Target, a bacterial head decoration protein (possibly a single domain of it): MVKIINLTPHPVIVLRDDPTGSIVGVTGVGSVVEKGKFALVATIAPAGPVARAAQLDKPAGEVGINGYPVPLIMSSYGEPNDLPAPKDGTLYVVSILTAQAAKAAGRITSDLLVTSDPVRDAAGKIVGCRKFAIV

Starting binder, a nanobody: QVQLVESGGGLVQAGGSLRLSCAASGISFSNYDLAWYRQDPGKQRALVARILIDDRTFYDDSVKGRFTISRDNAKNTVHLQMNSLKPEDTAVYYCNADSWRLGAEYWGQGTQVTVSS

Structure prediction before any mutation:
């Protein structure tokens, strides 16, 4: 049995399309949205310290634009804080930023789930997701 | 450090207008859904208006047609234009930035709006 640990600050609500479901919402982006009905698959509560990527900015010189020196920074993300090592039978839900930072730091990321395909309510608030992505 | 700072609140007579502004440092609003919430004494914060990262807008029914939310990503600000104000609009108004993608949510300190009869 696979264990899923939510290392984000928000409850992760997993939904499926279900024409008999009690949850009403919209999917899609911009001007292309679809109303639908959904059923709850799972609610995965936050389970400890949030795994976060630290942003690292270093000075990187300047670029001249119309005679003015515009400063440059080299922006990167350091190794994520509070991200456990991979463990057999365990998956971790993290933000896309944390997953990408872990990959850049050389950690295997097949155990890191990122919520995908959000469902929003009539007030525009995200009420769940239909998928997970792996980076 | 991330900081959201509201301004533009104050005392106004019924029928008047106010424009609330919220400026951010430490984040880029272009990556966030932005909202204004209000709080009455002893109550939970309630949504007034939201503008999504893709510029779709949502309003509480009590303010539709009177309030307009807008964002200016270049200036890193979000605004609430409040027209035809009523005494019932009296509350502390809070700026909110929320990013599902970044896993982050921030709040301002609030600004008082008081509408006199």

The target site includes helical Ile96 and Leu97, strand residues such as Tyr77, Thr115 and Arg120, and loops spanning Thr8 to Pro11, Gly28 to Gly30 and Ala122 to Ile126. Numbering runs sequentially along each chain, without an antibody scheme. All structures and outcomes here are predictions, and none comes from experiment. The starting nanobody, which the model cannot place reliably on the target, is the initial baseline.

The first design changes binder Leu52 to Tyr and Phe58 to Asn, both in CDR2, and is predicted to bind more weakly. Neither it nor the baseline has a dependable placement, so contacts cannot explain the difference.

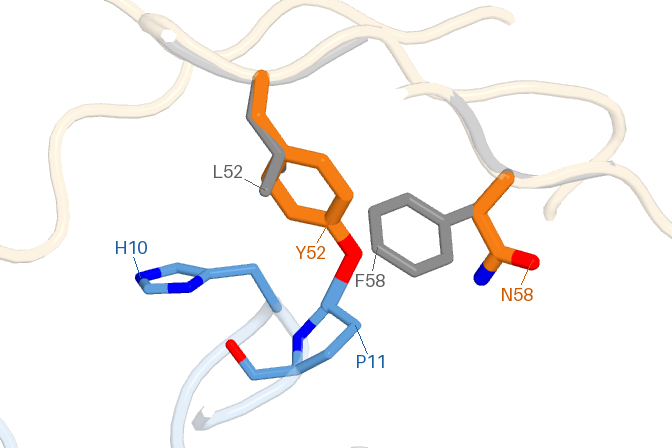
Leu52 to Tyr and Phe58 to Asn near target His10 and Pro11, with old side chains gray, new ones orange and target residues blue. Throughout, dashed lines are the polar contacts of just the one model drawn; the text counts only contacts that most of the models share.

Changing binder Leu52 to Gly alone also weakens predicted binding. The edit removes a hydrophobic side chain, but the placement remains too uncertain to identify a lost contact.

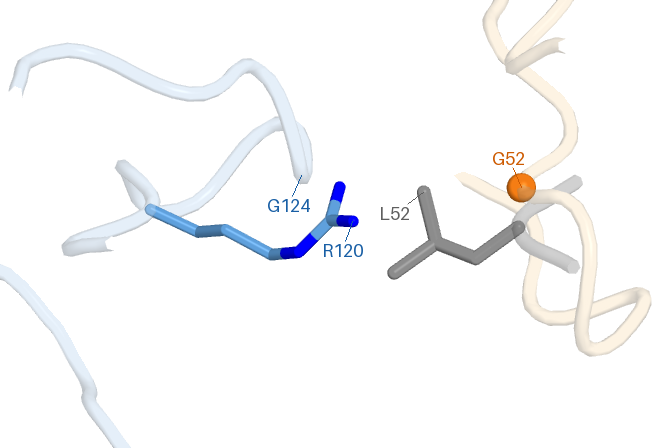
Leu52 to Gly, with target Arg120 and Gly124.

With Asp98 to Lys in CDR3, the binder is predicted to bind more weakly. This charge reversal again yields no reliable complex to interpret.

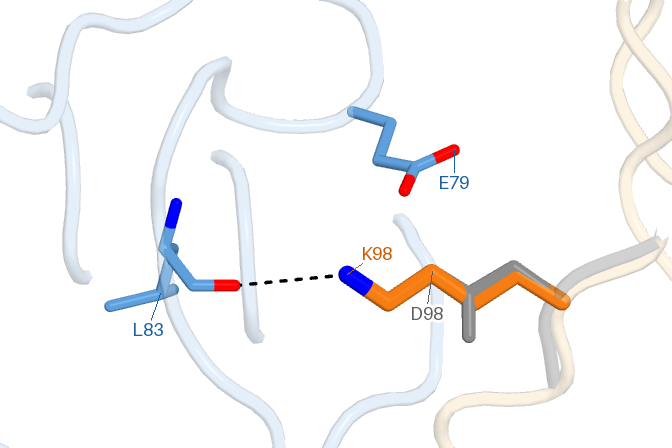
Asp98 to Lys, with target Glu79 and Leu83.

The next design makes two CDR3 edits, Asp98 to Glu and Gly103 to Thr, and is predicted to bind more tightly. A defined interface now appears. Glu98 forms a salt bridge with target Lys125, perhaps helped by its extra reach, while Thr103 rests against target Thr8 and Ser95. Either edit could be responsible, and both enter the baseline.

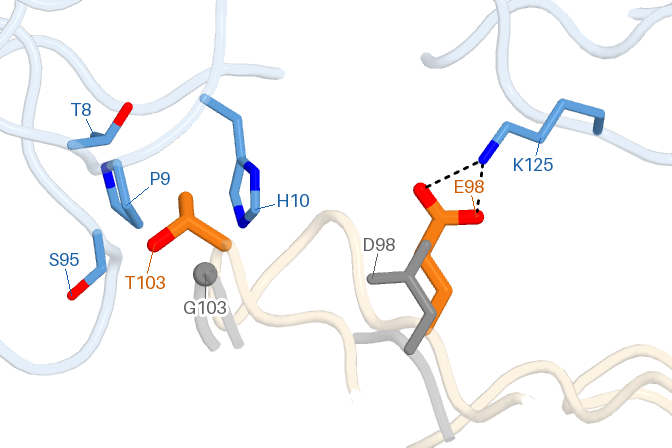
Asp98 to Glu and Gly103 to Thr, with target Thr8, Ser95 and Lys125.

Combining Arg50 to Gln, Phe58 to Thr and Trp100 to His makes predicted binding far weaker. In the baseline, binder Arg50 hydrogen bonds to the backbone of target Ala123 and lies against Gly124 and Lys125. Binder Phe58 covers target Ala122 to Gly124, and Trp100 meets target Thr115 and Ile126. All three replacements are smaller, and the lost surface may be why the model can no longer place the binder.

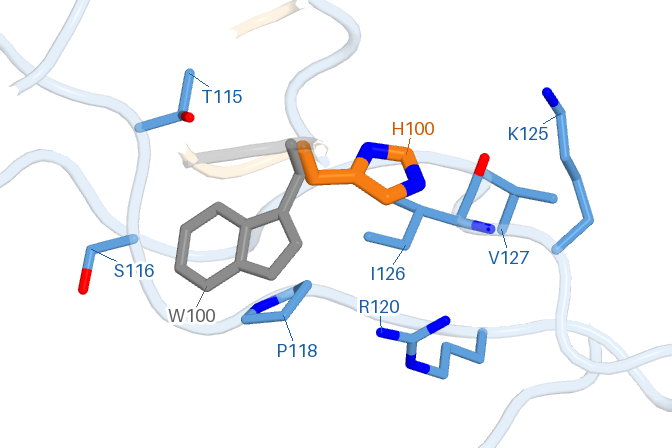
Trp100 to His, overlaid on the baseline pose, with target Thr115 and Ile126.

A design with Leu52 to Arg and Phe58 to Tyr is predicted to bind much more weakly. It too loses its defined placement. Binder Leu52 had nestled against target Arg120 and Gly124, where another positive charge could be repelled. Tyr58 adds a hydroxyl that may also fit poorly against the target loop.

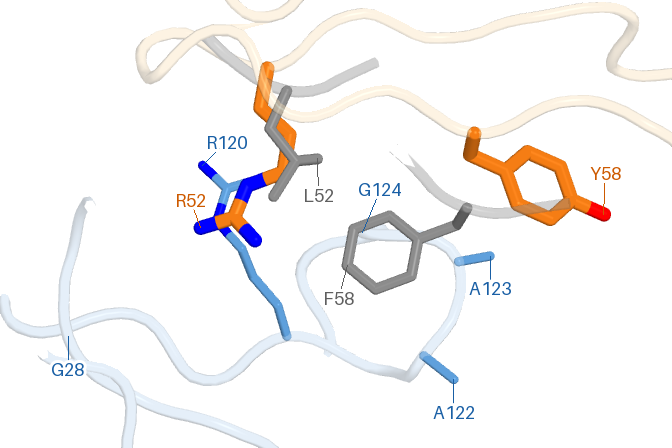
Leu52 to Arg and Phe58 to Tyr, with target Arg120 and Ala122 to Gly124.

With Ile27 to Val in CDR1, plus Leu102 to Gly and Ala104 to Asp in CDR3, the binder is predicted to bind more tightly. The old residues made glancing contact at most. Now the Gly102 backbone hydrogen bonds to target Thr115, Asp104 hydrogen bonds to target Ser95, and Val27 brushes target Tyr77 and Leu97. The binder shifts, gaining a backbone hydrogen bond from its Gly26 to target Tyr77 while Trp100 leaves its former partners. The new polar contacts may outweigh that loss, and all three edits are carried forward.

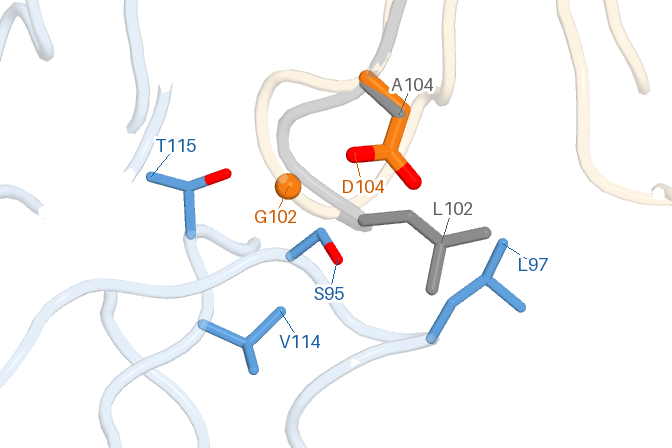
Leu102 to Gly and Ala104 to Asp, with target Ser95 and Thr115.

Changing Arg56 to Ile in CDR2 gives weaker predicted binding. The arginine hydrogen bonds to the backbone of target Gly28 and leans on target Val33, whereas isoleucine only grazes target Gly30. Binder Leu52 also loses target Gly124, although Arg101 gains contacts. The long hydrogen bond donor seems worth keeping despite its proximity to the like charge of target Arg120.

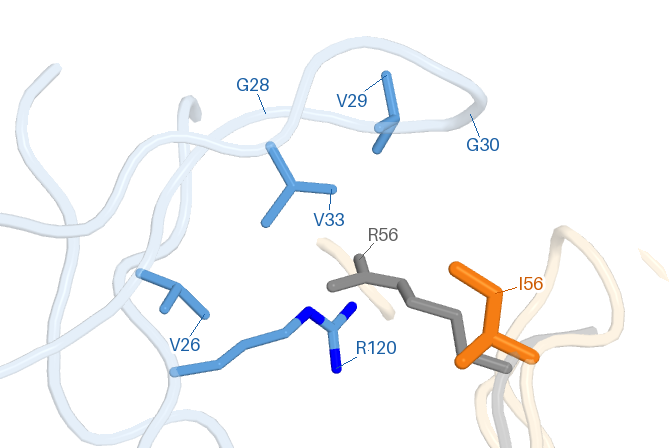
Arg56 to Ile, with target Gly28, Gly30, Val33 and Arg120.

A design with Gly26 to Leu in CDR1 is predicted to bind more tightly. The backbone hydrogen bond to target Tyr77 disappears and the leucine only skims that residue, but neighboring Val27 now settles against it. The benefit may therefore be indirect, through the shape of the loop. Leu26 joins the baseline.

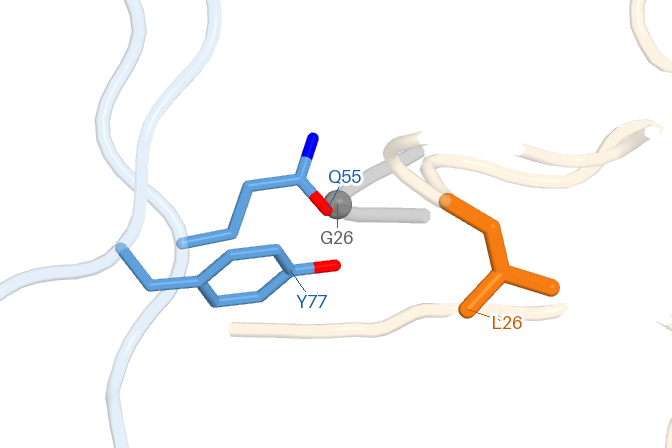
Gly26 to Leu, with target Gln55 and Tyr77.

Predicted binding is far weaker when the binder takes Tyr32 to Gly, Asp104 to Thr and Tyr106 to Arg together. Gly32 gives up a light contact with target Leu97, and Thr104 lacks the hydrogen bond to target Ser95. Tyr106 had also rested on Leu97, whereas Arg106 puts a positive charge near target Arg52. Lost packing and repulsion could both contribute.

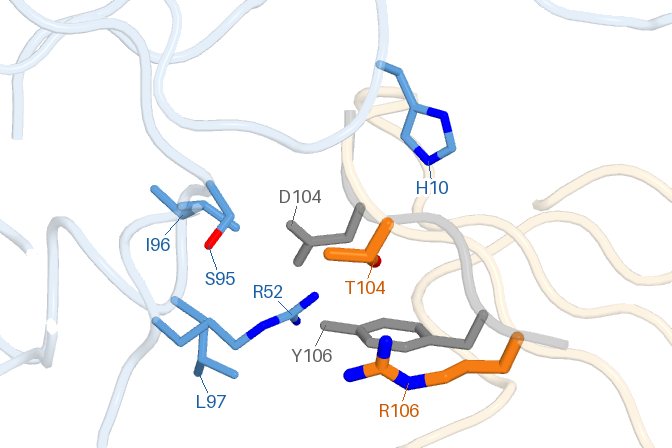
Asp104 to Thr and Tyr106 to Arg, with target Arg52, Ser95 and Leu97.

With Val27 to Pro and Ser99 to Ile, the design is predicted to bind far more tightly. Pro27 extends valine's contact with target Tyr77 to Gln55 and Leu97. Ile99 presses against target Ile96 and Leu97, where serine offered little. Binder Ser28 and Tyr32 also close onto Leu97, and Arg101 forms a backbone-to-backbone hydrogen bond with Ile96. Better burial of this hydrophobic helix is a plausible explanation, and the pair enters the baseline.

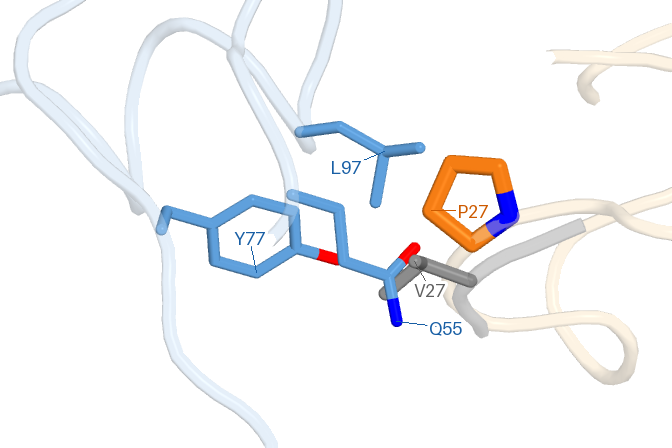
Val27 to Pro, with target Gln55, Tyr77 and Leu97.

The combination of Pro27 to Arg, Arg56 to Glu and Arg101 to Val is predicted to bind much more weakly. No reliable placement survives. The edits remove the compact proline, the donor to target Gly28, and an arginine that lay along target Ile96 and Val114 while hydrogen bonding to the Thr115 backbone. Their separate costs are unknown.

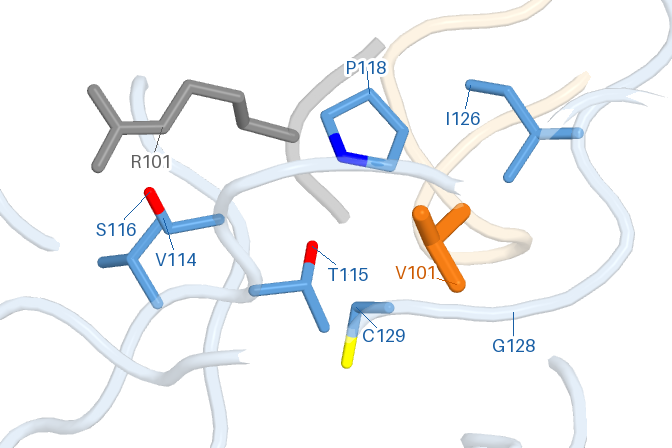
Arg101 to Val, overlaid on the baseline pose, with target Val114 and Thr115.

Changing Ile99 to Thr and Asp104 to Ser sharply weakens predicted binding. The smaller, polar Thr99 loses the target helix, and binder Ser28 and Tyr32 leave target Leu97. In the current baseline Asp104 contacts target Pro9 and forms a salt bridge with target Arg52, which neutral serine cannot replace.

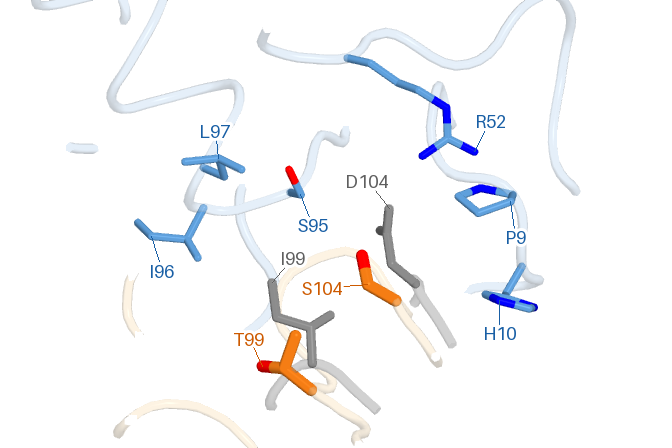
Ile99 to Thr and Asp104 to Ser, with target Pro9, Arg52, Ile96 and Leu97.

A design carrying Pro27 to Ile, Arg56 to Lys and Arg101 to Glu is predicted to bind far more weakly. Ile27 only brushes target Gln55, Lys56 misses the bond to target Gly28, and Glu101 lies against target Thr115 without arginine's hydrogen bonds. The binder shifts, and its Gly102 also loses its bond to Thr115. Keeping the charge at position 56 does not preserve the contact in this combination.

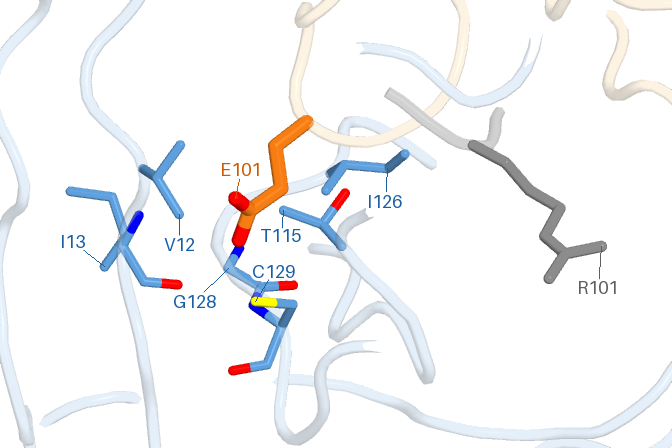
Arg101 to Glu, with target Val12, Thr115 and Ile126.

With Asn31 to Pro and Leu52 to Gly, predicted binding is much weaker. Pro31 meets target Leu97 more closely than asparagine did, but the binder shifts and its Pro27, Ser28 and Tyr32 all lose that residue. Gly52 gives up leucine's packing against target Arg120 and Gly124. New contacts, including a salt bridge from binder Asp54 to Arg120, apparently do not compensate.

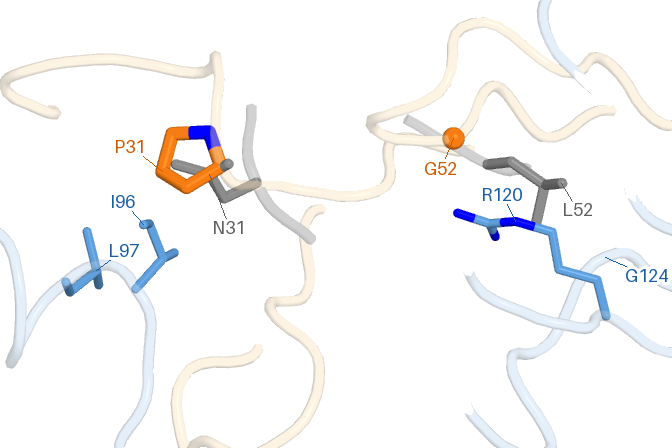
Asn31 to Pro and Leu52 to Gly, with target Leu97, Arg120 and Gly124.

The best design is the baseline established by Val27 to Pro and Ser99 to Ile, which also carries Leu26, Glu98, Gly102, Thr103 and Asp104. It has a confidently modelled interface and is predicted to bind far more tightly than the starting nanobody.

Final sequence: QVQLVESGGGLVQAGGSLRLSCAASLPSFSNYDLAWYRQDPGKQRALVARILIDDRTFYDDSVKGRFTISRDNAKNTVHLQMNSLKPEDTAVYYCNAEIWRGTDEYWGQGTQVTVSS

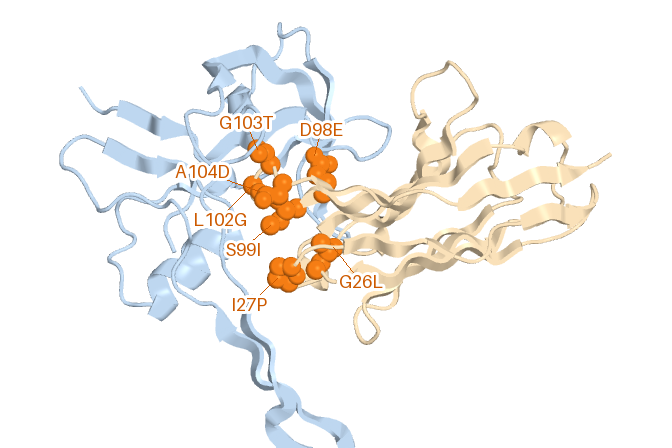
The final complex, with the target pale blue, the binder pale orange and side chains that differ from the start as orange spheres.

For this target, the predictions favor hydrophobic cover over Ile96 and Leu97, supplied by binder Pro27, Tyr32 and Ile99. They also favor binder Arg50, Leu52 and Phe58 around the target's Ala122 to Lys125 loop. Acidic binder residues at 33, 98 and 104 pair with target Arg120, Lys125 and Arg52, respectively. Long arginines at binder positions 56 and 101 reach the target backbone, Gly102 bonds through its own backbone, and Thr103 hydrogen bonds to target Thr8 and His10.

The predictions disfavor shrinking the hydrophobic side chains, neutralizing Asp104, replacing the backbone-binding arginines, or putting positive charge at binder position 52 or 106, near target arginines. Because most edits were tested in groups, these patterns are better supported than the contribution of any one residue.